# A minibinder for a Synechococcaceae glutaredoxin family protein

The target was a glutaredoxin family protein from Synechococcaceae, possibly just one domain of it.

Target sequence: MALTLVLFSRTGCCLCQQLEQRLRRLELPWPLEVRRIDADPALRLRYDLEVPVLAAADPGSGGWRDLPRPSPRLQGEALGRWLERAMATAAQARLGPPSSD

Starting binder: QSLVEILSREFFEKHAKPEFKKNGPTSNGLQEMQDKMIDSILDTVGDVSEETADEITNEAARIMKRLYLEFIQ

This is the structural model for those sequences.
Amino acid sequence: MALTLVLFSRTGCCLCQQLEQRLRRLELPWPLEVRRIDADPALRLRYDLEVPVLAAADPGSGGWRDLPRPSPRLQGEALGRWLERAMATAAQARLGPPSSD
Amino acid sequence: QSLVEILSREFFEKHAKPEFKKNGPTSNGLQEMQDKMIDSILDTVGDVSEETADEITNEAARIMKRLYLEFIQ
């Protein structure tokens, strides 16, 4: 299953830019797509107080699932390992038992 | 009340709320305070597993957002 790693971002978000740079320095097994929320009212409503937000997106369905927030101490290879676990968990949630909430 | 909640409330009152009063509450300010608070809590609790650090990080972020929303309403 080919997932995309999405970073939801906003103009002027320094931590979003820093996380993007950290991600681009890693050799990730998924494409990285930065989605800016600025022009989309639904995305702003959902994410304005949350960015930077990482998500696992399924390009086939057009849907996505938010990932947990990574600790600010994760960097380099540790961040890469964390991402692999988070992406795997998101993939399983799509195929696992239904969630009532 | 969890330790994370206690520490988050203390950090919010001591550091985040004064910053928001001085410079106005902004989304960029919130995100900076979330990372600073998480780092402070992780320093306080010391060595923990990666799983526990994840739990702390995400719980503290949720608590900070809640406190922020209460502050600006």

Nothing was measured in the lab: every structure and outcome here is a computed prediction.

## Along the target's Pro68 to Arg73 loop

The first design made the replacement L42Y in the binder's second helix, where Leu42 had rested against the target's Arg73. Predicted affinity decreased relative to the starting binder. The tyrosine still packed on Arg73 and added a hydrogen bond to target Ser71, so the contacts alone did not explain the loss. The larger ring may have been awkward to fit beside the loop.

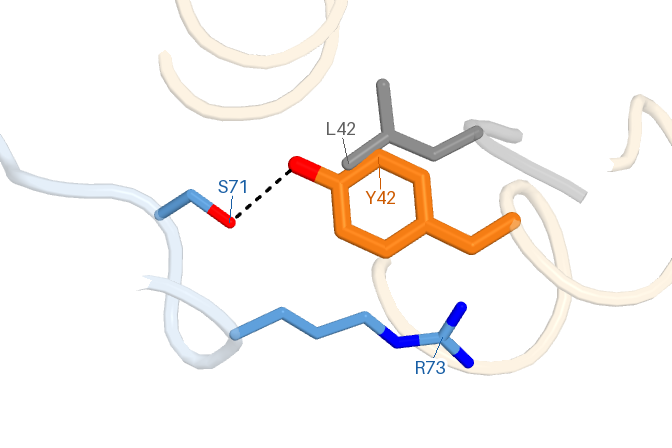
L42Y beside target Ser71 and Arg73, with the old side chain in gray, the new one in orange and target residues in blue. Here and below, any dashes link polar atoms that lie close in one sampled model; the discussion ignores those that don't recur across predictions.

N58Q lengthened a residue in the third helix that packed against target Pro68 and Arg69 and hydrogen-bonded to the Arg69 backbone. The prediction was essentially unchanged, and the starting binder remained the working design. Glutamine made the same contacts, suggesting that either amide could reach the backbone.

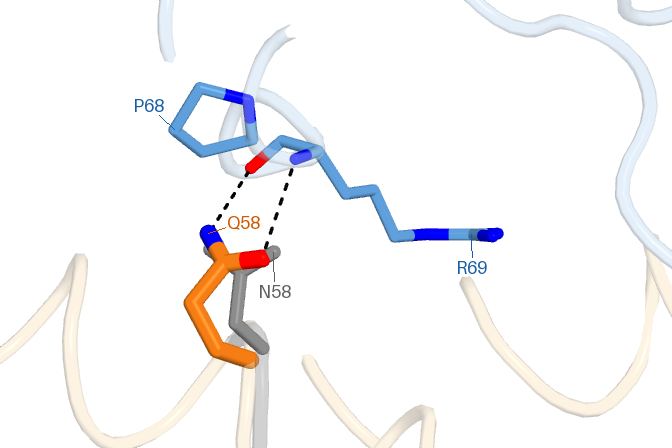
N58Q with target Pro68 and Arg69.

Next came D39F, in the second helix. Asp39 had held target Arg73 through a salt bridge and a backbone hydrogen bond. This design came out behind in the prediction and was dropped. Phenylalanine lay against target Pro72 and Arg73 but made neither polar interaction. Although some contacts formed elsewhere, nonpolar packing was apparently a poor substitute for a polar partner to this arginine.

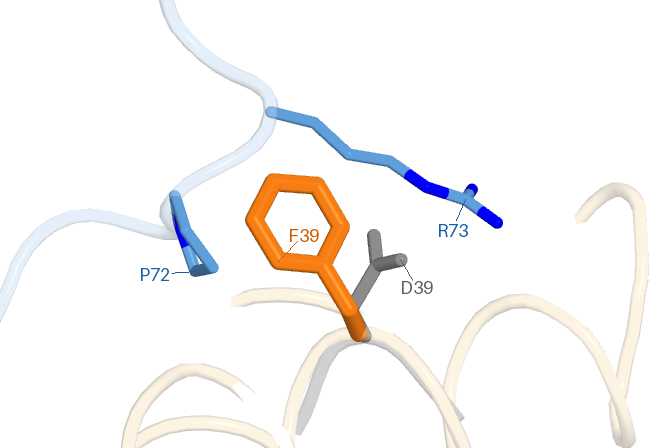
D39F next to target Pro72 and Arg73.

## Around the target's Leu49

L69F enlarged the binder's Leu69, a third-helix residue that only grazed target Leu49. Predicted affinity stayed about level, so the leucine was retained. The ring did pack on Leu49, and binder Ser27 gained hydrogen bonds, but binder Gln34 lost its hold on target Arg69. The gains and losses may have cancelled.

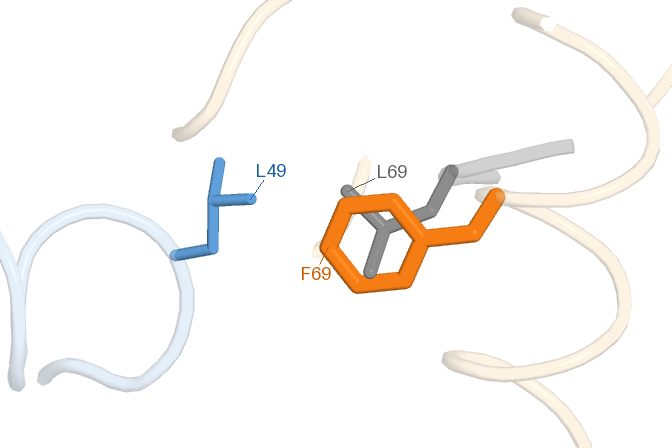
L69F and target Leu49.

Target Leu49 was also the packing partner of the binder's Leu30, in the second helix, which the following design changed with L30E. The modelled interface deteriorated sharply, and the replacement was discarded. The binder could no longer be placed on the target with confidence, so there were no reliable new contacts to read. Plausibly, a carboxylate was costly against a hydrophobic side chain, especially with the target's acidic Asp48 and Glu50 on either side of it.

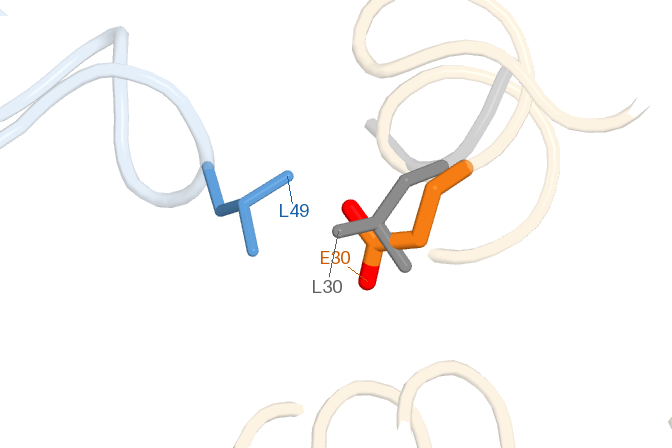
L30E shown with target Leu49.

## Near the target's Ser71 and Arg69

A53E put a longer, acidic side chain in the third helix, where Ala53 had made no consistent contact with the target. It was predicted to improve binding and became the working design. Glu53 packed against target Ser71 and hydrogen-bonded to it, while smaller adjustments included binder Ala61 settling against target Arg69. The likely benefit was that glutamate reached a polar partner too distant for alanine, on a loop whose arginines should welcome negative charge.

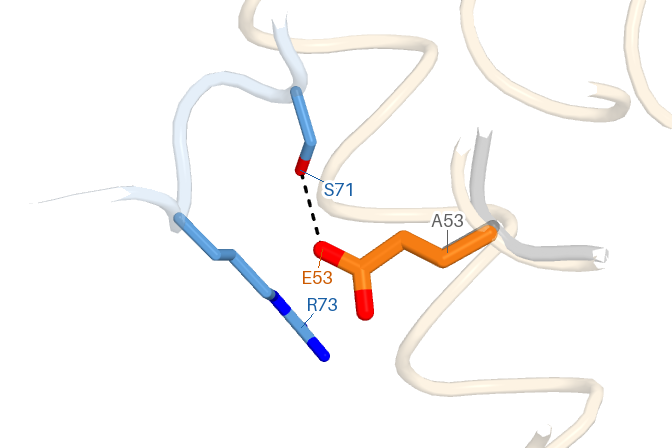
A53E near target Ser71 and Arg73.

On that background, D35E extended a second-helix aspartate that formed a salt bridge with target Arg69 and packed on Pro72. The design came out roughly even in the prediction and was not kept. Glutamate preserved the salt bridge but packed on target Leu15 instead of Pro72, and binder Ser27 and Gln31 lost hydrogen bonds. The extra length seemed to redistribute contacts without a net benefit.

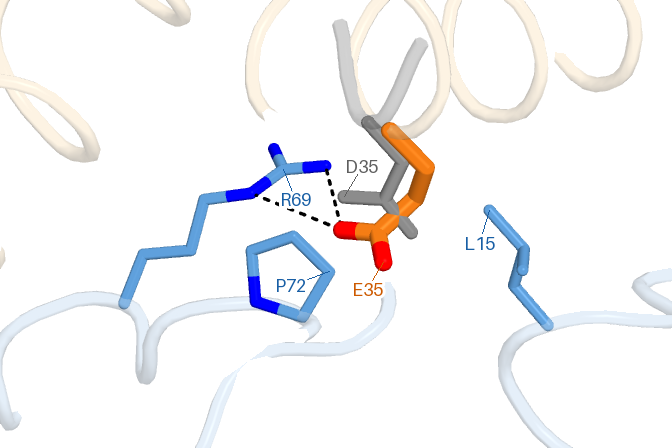
D35E among target Leu15, Arg69 and Pro72.

Its neighbor was changed with Q34V. Gln34 had both packed against target Arg69 and hydrogen-bonded to it. Predicted affinity increased, and Val34 joined Glu53 in the working design. Valine kept only the packing, but binder Gln31 picked up a hydrogen bond to Arg69, and binder Asn28 came against target Cys13. Arginine has a nonpolar stem as well as a charged tip. A compact hydrophobic residue probably suited the stem while leaving the hydrogen bonding to Gln31.

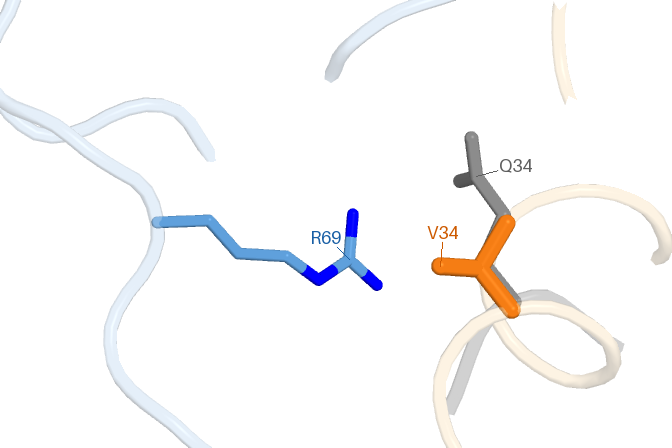
Q34V against target Arg69.

## Facing the target's Arg73

L42R/D43A altered adjacent binder residues: Leu42, which packed on target Arg73, and Asp43, which formed a salt bridge with it. Together they were predicted to impair binding, and neither was kept. Arg42 still packed there but brought its positive charge close to that of Arg73, while Ala43 hardly reached the target. Repulsion and the missing salt bridge were both plausible causes, and this design could not separate them.

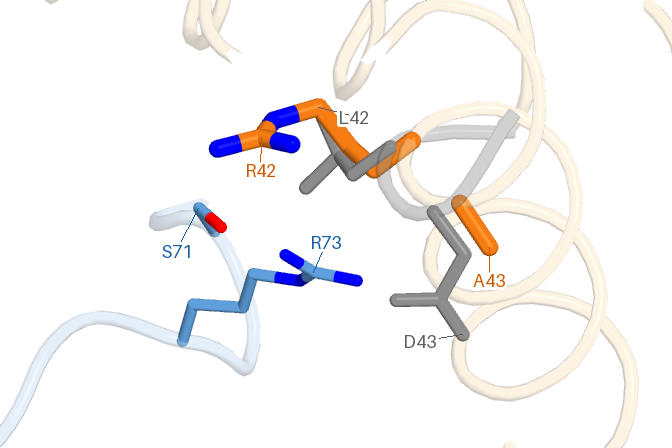
L42R/D43A with target Ser71 and Arg73.

D39N returned to Asp39, with its salt bridge and backbone hydrogen bond to target Arg73. There was no appreciable change in predicted affinity, and the working design kept aspartate. Asparagine preserved the backbone interaction and exchanged the salt bridge for a hydrogen bond. Taken with the earlier phenylalanine result, this suggested that a small polar side chain mattered more here than the charge itself, at least with Asp43 nearby.

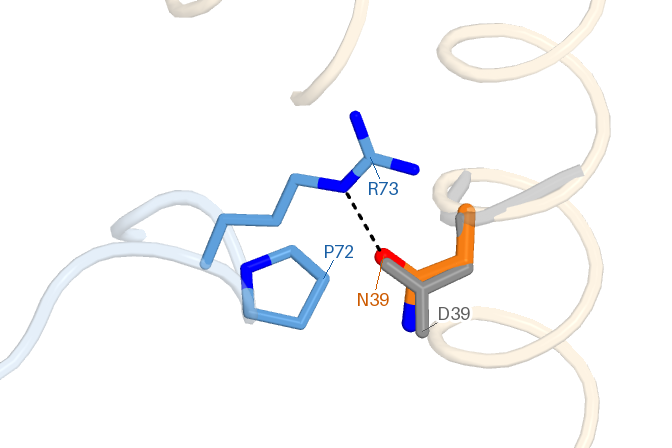
D39N beside target Pro72 and Arg73.

## From the target's Leu49 to its cysteine region

Y68T shrank a third-helix tyrosine that only brushed target Leu49. The modelled interface was about as good as before, and the replacement was not carried forward. Threonine had no stable contact with the target, and binder Asn28 slipped away from target Gly12 and Cys13. The tyrosine's marginal contact apparently contributed little.

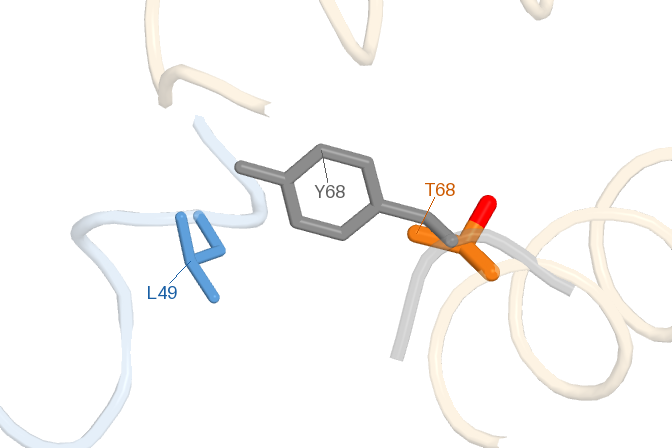
Y68T and target Leu49.

N28G removed the side chain of Asn28, in the binder's second helix. It had hydrogen-bonded to target Arg10 and the Gly12 backbone, and packed on Cys13. Predicted affinity held steady, and Asn28 stayed in the working design. Glycine kept only a faint contact with Arg10, so those interactions seemed dispensable. Exposed hydrogen bonds often add little, because water can satisfy the same groups.

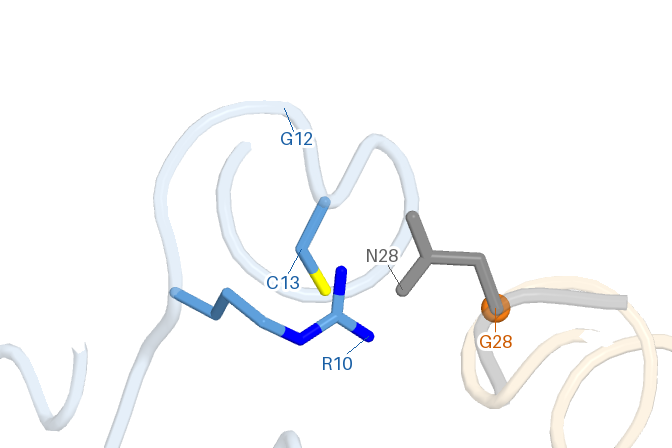
N28G near target Arg10, Gly12 and Cys13.

Another second-helix design combined Q31F/D43N. Gln31 had hydrogen-bonded to the target's Leu49 backbone and to Arg69, and packed on the target's Glu50. Asp43 had its salt bridge to target Arg73. The pair came out far behind in the prediction and was rejected. Phe31 packed among target Arg10, Cys13, Leu49 and Val51 but lost the glutamine's hydrogen bonds, while Asn43 retained a hydrogen bond to Arg73. Breaking the polar link between the Leu49 and Arg69 loops was a reasonable suspect. However, Asp43 had also been replaced in the unfavorable L42R/D43A design, so losing its charge could have contributed.

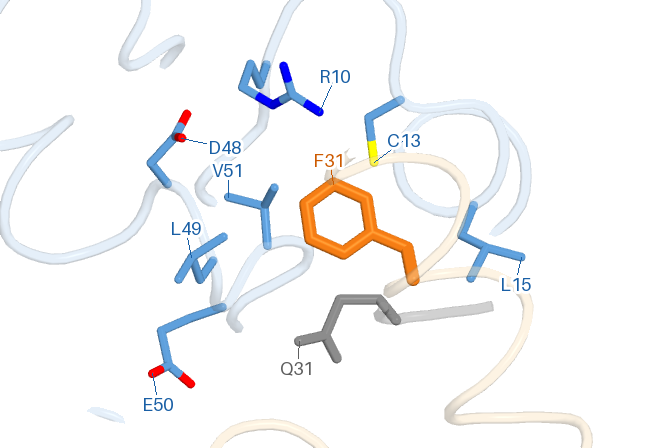
Q31F surrounded by target Arg10, Cys13, Leu15, Asp48, Leu49, Glu50 and Val51.

E32A trimmed the next binder residue along, a glutamate that leaned on target Leu15. It made no real difference to predicted binding and was left out. Alanine scarcely contacted Leu15, which implied that this packing was not holding the complex together.

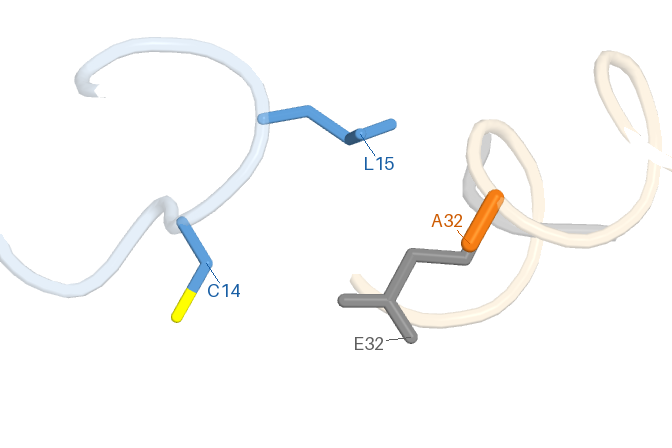
E32A with target Cys14 and Leu15.

## Around the target's Pro72

S8A/D35E paired a replacement at Ser8, a first-helix residue with no lasting target contact, with another look at Asp35, which bridged to target Arg69 and packed on Pro72. The design finished level with the working design in the prediction, and neither change was adopted. Ala8 also stayed off the interface. Glu35 again kept the salt bridge and shifted its packing to target Leu15, supporting the idea that either acid could serve.

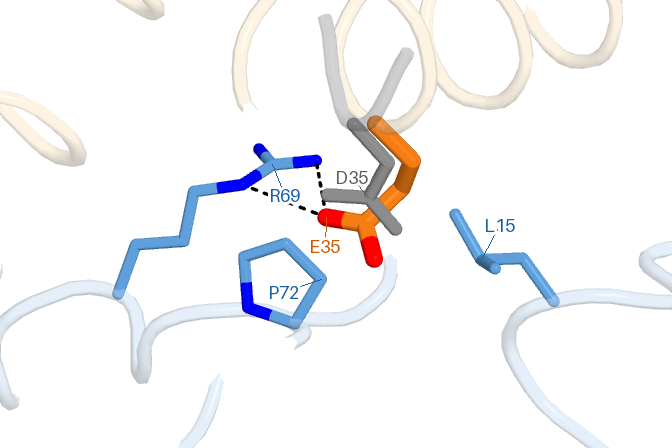
D35E with target Leu15, Arg69 and Pro72.

L30M/I38V exchanged hydrophobic residues in the second helix. In the working design, Leu30 now only skimmed target Leu49, and Ile38 packed on target Pro72. The modelled interface improved, and both replacements were carried forward. Met30 still made only light contact with Leu49, Val38 still packed on Pro72, and binder Gln31 and Glu32 lost some packing. The contacts therefore offered no clear explanation. A subtle change in how the helix sat was possible, but neither replacement could be credited alone.

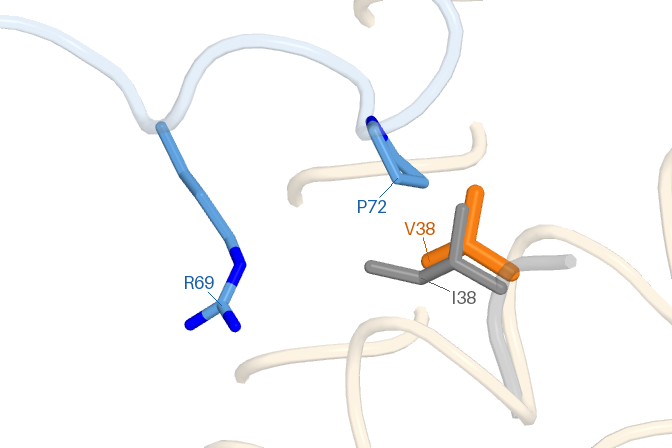
I38V near target Arg69 and Pro72.

## What this target wants from a binder

The best design overall carried L30M/Q34V/I38V/A53E. It came out far ahead of the starting binder in the prediction, with a confidently modelled interface.

Final binder: QSLVEILSREFFEKHAKPEFKKNGPTSNGMQEMVDKMVDSILDTVGDVSEETEDEITNEAARIMKRLYLEFIQ

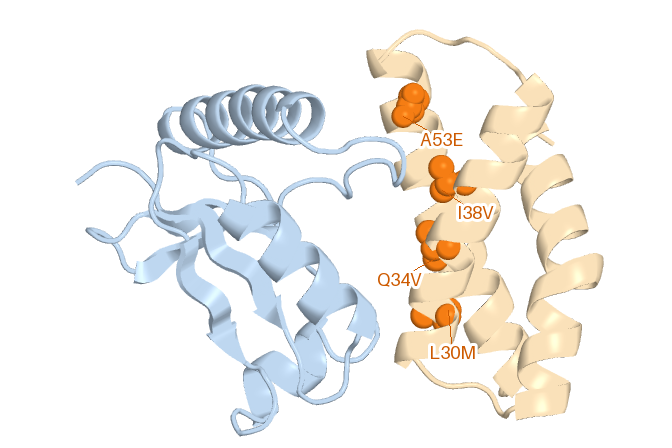
The final complex, with the target in pale blue, the binder in pale orange and side chains that differ from the start as orange spheres.

The predictions favored a binder whose second and third helices met the target's Pro68 to Arg73 loop with acidic or polar groups and modestly sized hydrophobic ones. At target Arg69, that meant an acid at binder position 35, valine at 34 and an amide at 58, with Gln31 linking across to the target's Leu49 backbone. Binder Val38 covered target Pro72, and glutamate at 53 reached target Ser71. Target Arg73 was best served by leucine at 42, aspartate or asparagine at 39, and probably aspartate at 43, although that position was never varied alone.

Near target Leu49, the predictions favored a nonpolar residue, leucine or methionine, at binder position 30. The binder's Glu50, Asp54, Thr57 and Lys65 also contacted the target, at Arg85, Trp82, Arg69/Ser71 and Leu49/Glu50 respectively, but their importance went untested. Binder positions 28, 32, 68 and 69 tolerated the replacements tried.

The predictions argued against an acid at position 30 and against aromatic rings at 39 and 42. On the weaker evidence of paired replacements, they also disfavored phenylalanine at 31 and a positive charge beside target Arg73. Extra contacts alone were a poor guide, as none of the aromatic replacements raised predicted affinity despite touching more of the target.